Mutating a nanobody against an acyl-CoA dehydrogenase

The starting design is a 122-residue nanobody that sits against a mostly helical face of an acyl-CoA dehydrogenase from Nocardioides. The target sequence may cover just one domain of the enzyme.

Target: MTALPSPHLLDTLGTAVDARLGADHPDRAFTIKLCAEAIGFSWILSRRMPDGHVGRRARTSAALLLELAFPEMRAGVRHQLSVACEIIATGAHVPLTD

Starting nanobody: QVQLVESGGGLVQAGGSLRLSCAASGSIDSSFYFGWYRQAPGKQRELVAVIDRSGLIYYADSVEGRSTISSDNAKNTVYLQLSSLKPEDTAVYYCNAFRVDRETWDTVEDYWGQGTQVTVSS

Residues are numbered sequentially along each chain, not by an antibody scheme. All structures and binding effects here are computed, and only experiments could confirm them.

The nanobody's Y33 in CDR1 and V50, L56 and Y58 in CDR2 gather around the target's F41, reaching nearby I44, L45, R57 and L65 between them. Framework residue Y37 rests on the target's M49. From CDR3, F98, V100 and W105 all lean on the target's I44. That loop also supplies the polar contacts: D106 forms a salt bridge with the target's R47, while N96, T107 and D110 converge on its R48. Each mutant is built on the running best and compared with it, beginning with this design.

Carrying Y33A/L56K, the complex with the target is predicted to be less stable than the running best. Both original side chains lie against the target's F41, with Y33 also touching I44 and L56 touching L65. The mutant has no reliable docked position, so its contacts are unknown. Removing a ring and putting a charge beside a greasy patch could each hurt, and this pair cannot separate the two.

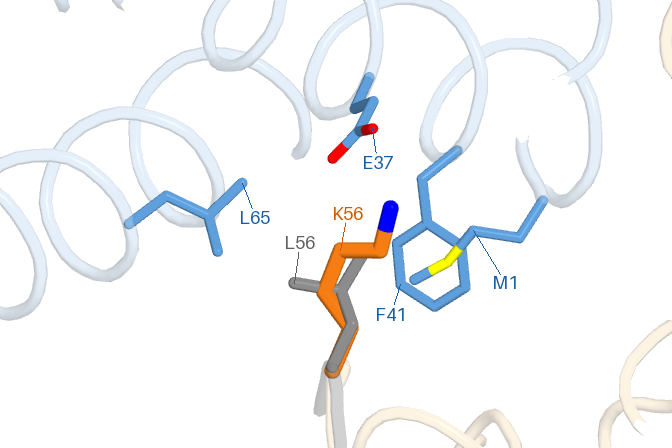
L56K near the target's E37, F41 and L65, with the old side chain in gray, the new one in orange and target residues in blue. Each close-up shows one of several predicted models, with close polar atoms joined by dashes; the discussion ignores those that don't recur across predictions.

Honestly, the Y58P mutant looks like a wash in the prediction. The CDR2 tyrosine covers the target's F41, L45 and R57, whereas proline makes no lasting contact. The nanobody also shifts, and its L56 comes away from F41. These losses don't explain the level result, and the starting design stays.

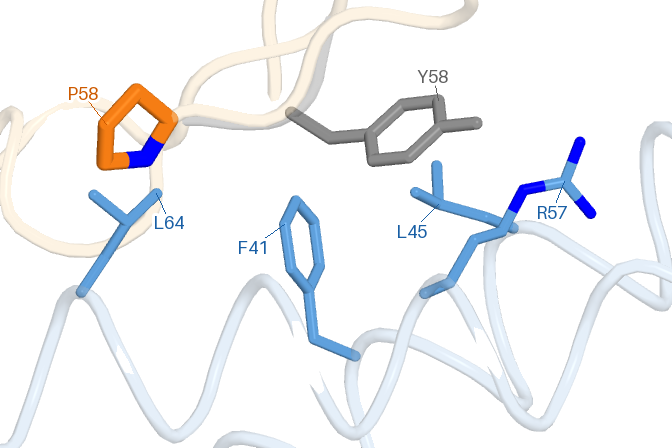
Y58P with the target's F41, L45, R57 and L64.

For Y58Q/F98Y, the predicted change in binding is a decrease. Glutamine replaces the CDR2 ring on the target's F41 and L45, and tyrosine adds a hydroxyl to the CDR3 ring on I44 and R48. Both make a packing side chain more polar, which may be the trouble. The mutant's placement is too uncertain to read contacts from, and neither mutation can be blamed alone.

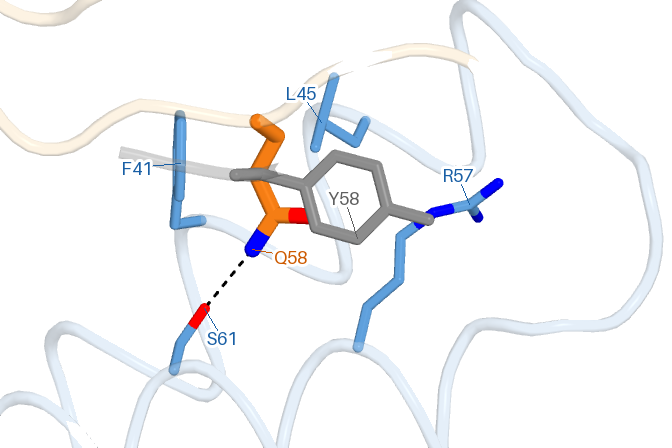
Y58Q with the target's F41, L45, R57 and S61.

Incorporating F98V is expected to leave affinity about where it is. Phenylalanine lies across the target's I44 and R48, while the smaller valine only grazes R48. Elsewhere in CDR3, W105 leaves the target's P5 and T107 loses its hydrogen bond to R48. The ring seems dispensable here, though the contacts don't show what makes up for it. The mutation is not kept.

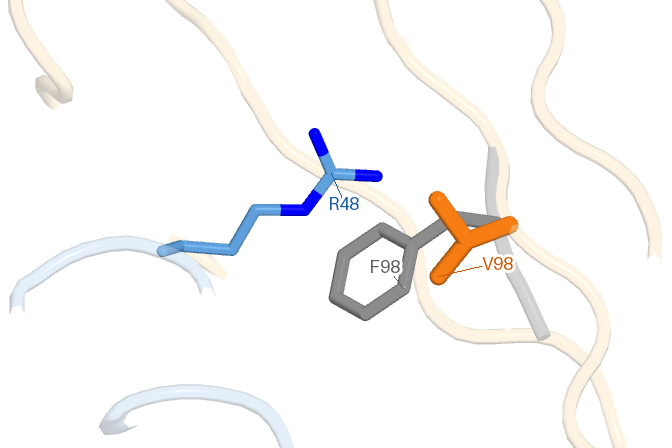
F98V beside the target's R48, with the old binder laid onto the new pose.

Predicted binding by the D106T variant surpasses that of the running best. This CDR3 position gives up its salt bridge to the target's R47 for a threonine that just brushes I44 and R47, so the contacts alone don't account for the gain. One possibility is that the ion pair does not repay the cost of pulling water off the aspartate. D106T joins the running best.

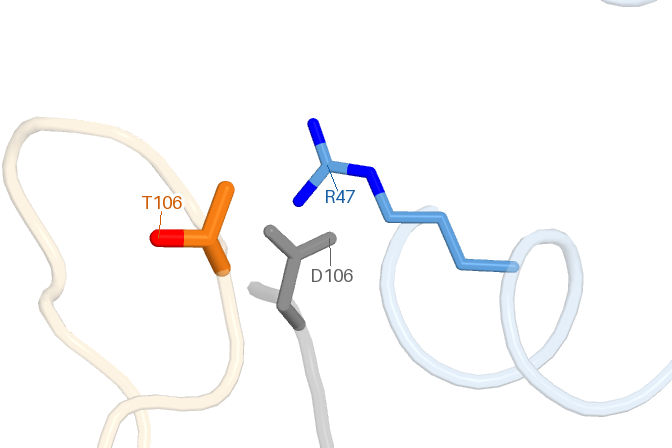
D106T beside the target's R47.

On E103H, the computed call is no real difference. The glutamate in CDR3 has no stable partner on the target, and histidine finds one in S6, near the start of the target chain. Resting against a small polar residue probably buries too little surface to matter, and E103 stays.

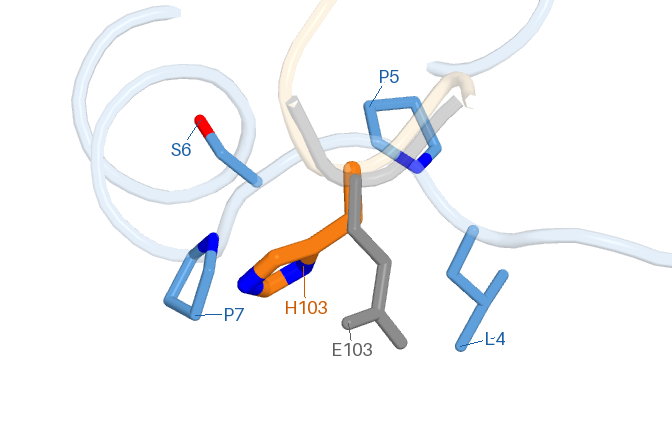
E103H with the target's L4, P5, S6 and P7.

With L56F/D110G, the modelled complex appears far less stable than the running best. In CDR2, L56 fits among the target's F41, S61 and L65, and in CDR3, D110 pairs with its R48. The mutant settles into no trustworthy arrangement. A rigid ring may crowd the leucine's space, and glycine cannot form the salt bridge, but how the damage divides is unknown.

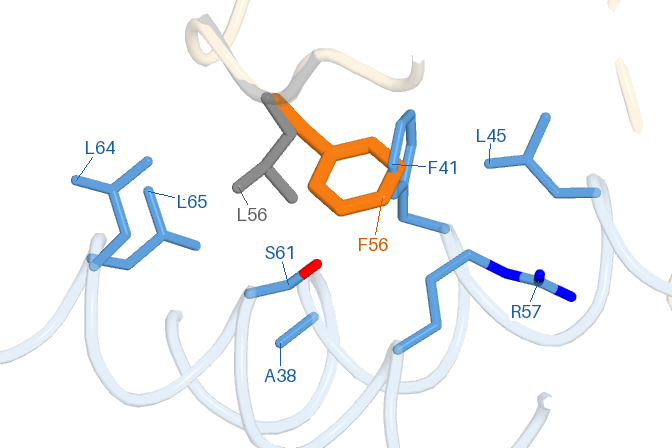
L56F among the target's F41, S61, L65 and their neighbors, with the variant laid onto the earlier design's pose.

The D52N/Y58W mutant looks like a large improvement in predicted binding. The nanobody's D52 touches the target's F41 but puts a negative charge close to its E37. Asparagine keeps the contact without the charge. At 58, tryptophan covers F41, L45 and M49, as tyrosine does in the running best, and lets go of R57. Elsewhere on the nanobody, Y33 picks up I44, S54 hydrogen-bonds to E37 and W105 settles against E37.

Relieved repulsion and a broader ring on a hydrophobic surface are both plausible reasons, though this mutant cannot divide the credit. Both mutations go forward with D106T.

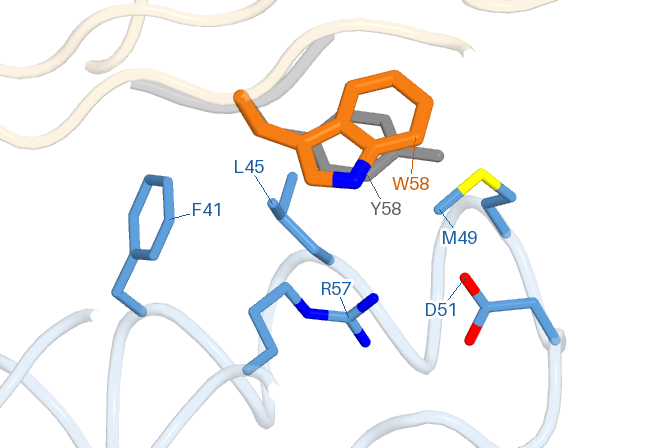
Y58W with the target's F41, L45, M49, D51 and R57.

For L56M, computed binding goes down. Methionine keeps the target's F41 and L65, leaves S61 and reaches E37 and A38, while the nanobody's S54 loses its hydrogen bond to E37. Touching more residues does not guarantee a better fit. Leucine's compact, branched shape may suit this spot better than a long, flexible chain, and it stays.

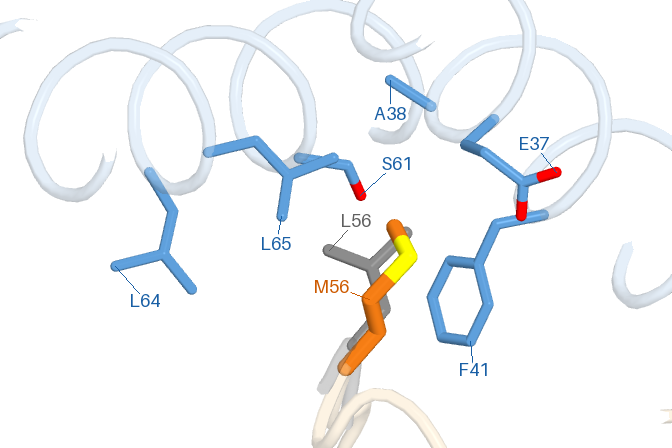
L56M with the target's E37, A38, F41, S61, L64 and L65.

Incorporating W58Y/V100T is predicted to reduce affinity sharply. The restored tyrosine holds the target's F41 and L45, regains R57 and hydrogen-bonds to the target's D51, but gives up M49. In CDR3, threonine sits on I44 just as valine does, and W105 trades E37 for I44. The new hydrogen bond apparently cannot offset a smaller ring at one position and a more polar side chain at the other. The pair is dropped.

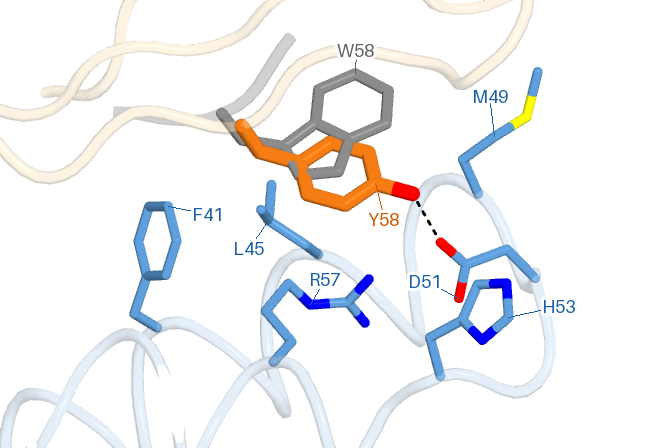
W58Y with the target's F41, L45, M49, D51 and R57.

Binding by the V100T variant is predicted to trail that of the running best. Threonine has nearly valine's shape and still meets the target's I44, which the nanobody's W105 now touches too. The likely cost is a hydroxyl where a methyl group faced a hydrocarbon, so V100 stays. This loss is smaller than that of W58Y/V100T, which suggests that tryptophan at 58 contributes in its own right.

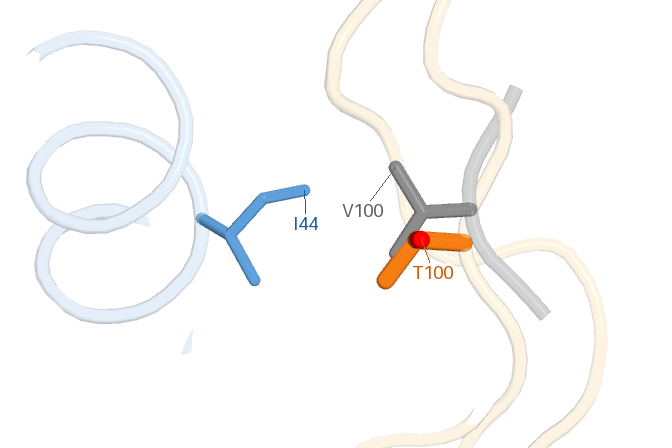
V100T against the target's I44.

For F98I, the predicted call is worse. Isoleucine makes only glancing contact with the target's I44 and R48, where phenylalanine sits firmly. Lost packing is a tempting explanation, but the even smaller valine made little difference on the starting design. The changed background may matter, and the contacts don't settle it. F98 remains.

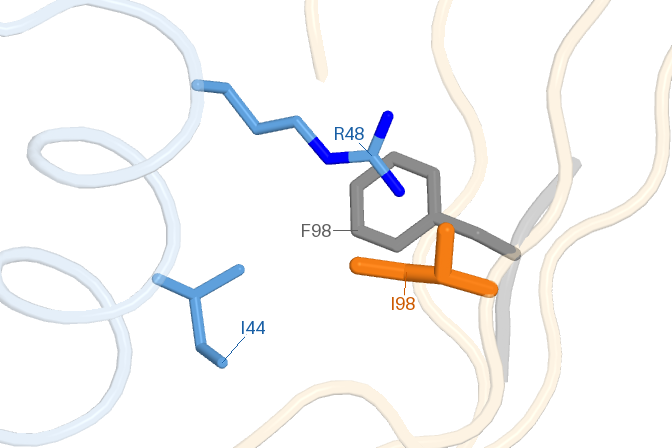
F98I with the target's I44 and R48.

Carrying R102P, the complex appears less stable in the model than the running best. This CDR3 arginine lies along the target's E37 and forms a salt bridge with it, while its backbone hydrogen-bonds to the target's S6. Proline keeps none of this, and W105 also slips off E37. Losing the charge pair probably hurts, and proline may distort the loop as well. The arginine is retained.

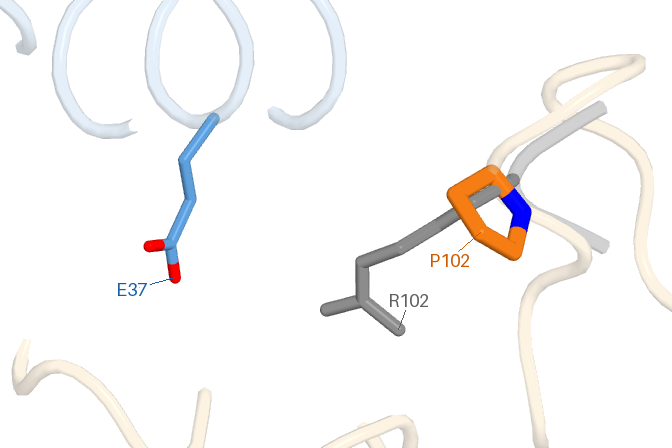
R102P near the target's E37.

The S54L mutant looks like an improvement, going by the prediction. Serine in CDR2 hydrogen-bonds to the target's E37, whereas leucine rests against E37 and extends to L65. Covering that hydrophobic side chain seems to be worth more than the hydrogen bond, perhaps because water can readily stand in for the serine. S54L is added to the running best.

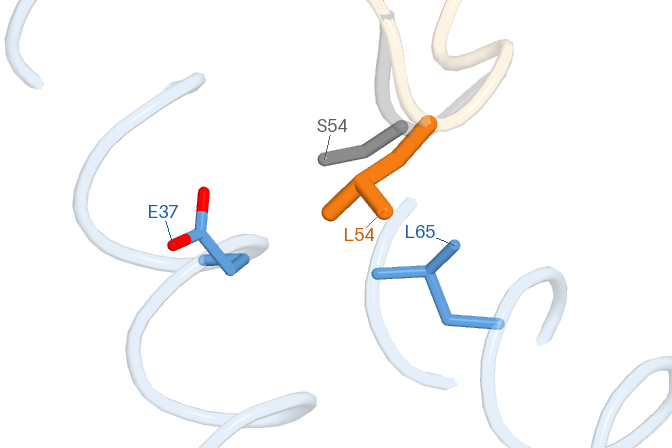
S54L with the target's E37 and L65.

For R102Y/T104S, the predicted change in binding is a steep decrease. Tyrosine still lies on the target's E37 but offers a neutral hydrogen bond in place of the salt bridge. Serine loses the threonine's faint contact with the target's A3 and R47. Elsewhere in CDR3, W105 gains the target's L9 and T107 loses its bond to R48. As with R102P, the missing positive charge is a reasonable suspect, although T104S may share the blame. Neither is kept.

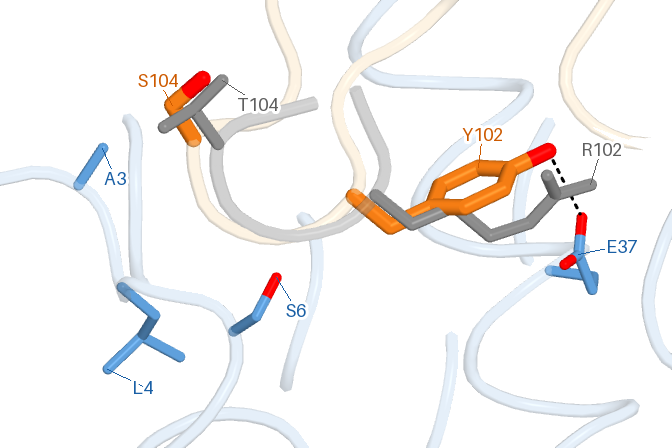
R102Y/T104S with the target's A3, L4, S6 and E37.

Incorporating F98Q should, by the computation, do little to affinity. Glutamine exchanges the ring's packing on the target's I44 and R48 for a hydrogen bond to R48. The nanobody's N96 and T107 lose their own bonds to that arginine, while Y33 gains one to the backbone of the target's F41. The gains and losses may roughly cancel, and the running best is unchanged.

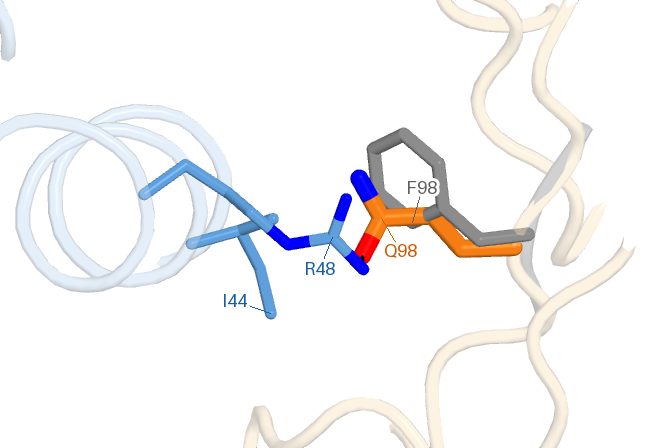
F98Q with the target's I44 and R48.

The best design overall carries D52N/S54L/Y58W/D106T. It is predicted to bind far better than the starting nanobody, and its interface is modelled with confidence.

Final nanobody: QVQLVESGGGLVQAGGSLRLSCAASGSIDSSFYFGWYRQAPGKQRELVAVINRLGLIWYADSVEGRSTISSDNAKNTVYLQLSSLKPEDTAVYYCNAFRVDRETWTTVEDYWGQGTQVTVSS

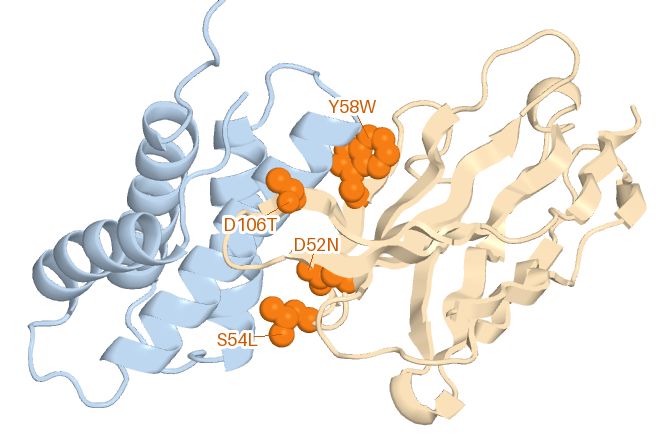
The whole final complex, with the target in pale blue, the nanobody in pale orange and the side chains that differ from the start as orange spheres.

The predictions favor a binder that covers this target's hydrophobic helical face with well-fitted nonpolar side chains. In CDR2, that means tryptophan at 58 over the target's L45 and M49, leucine at 56 among F41, S61 and L65, and leucine at 54 reaching L65. The nanobody's Y33 on F41 and I44, V100 on I44, and W105 on E37, G40 and W43 complete the cover, though Y33 was never changed alone and W105 never at all. Position 98 is less clear-cut: valine and glutamine each roughly match phenylalanine where tried, while isoleucine falls short.

Charge appears to matter site by site. Around the target's E37, the predictions favor arginine at 102 and, less certainly, a neutral residue at 52. The target's R48 is held by the nanobody's Y37, N96, T107 and D110, while beside its R47 a threonine at 106 does better than a salt-bridging aspartate. The predictions argue against a hydroxyl at 100, methionine at 56, a return to tyrosine at 58 and giving up the arginine at 102.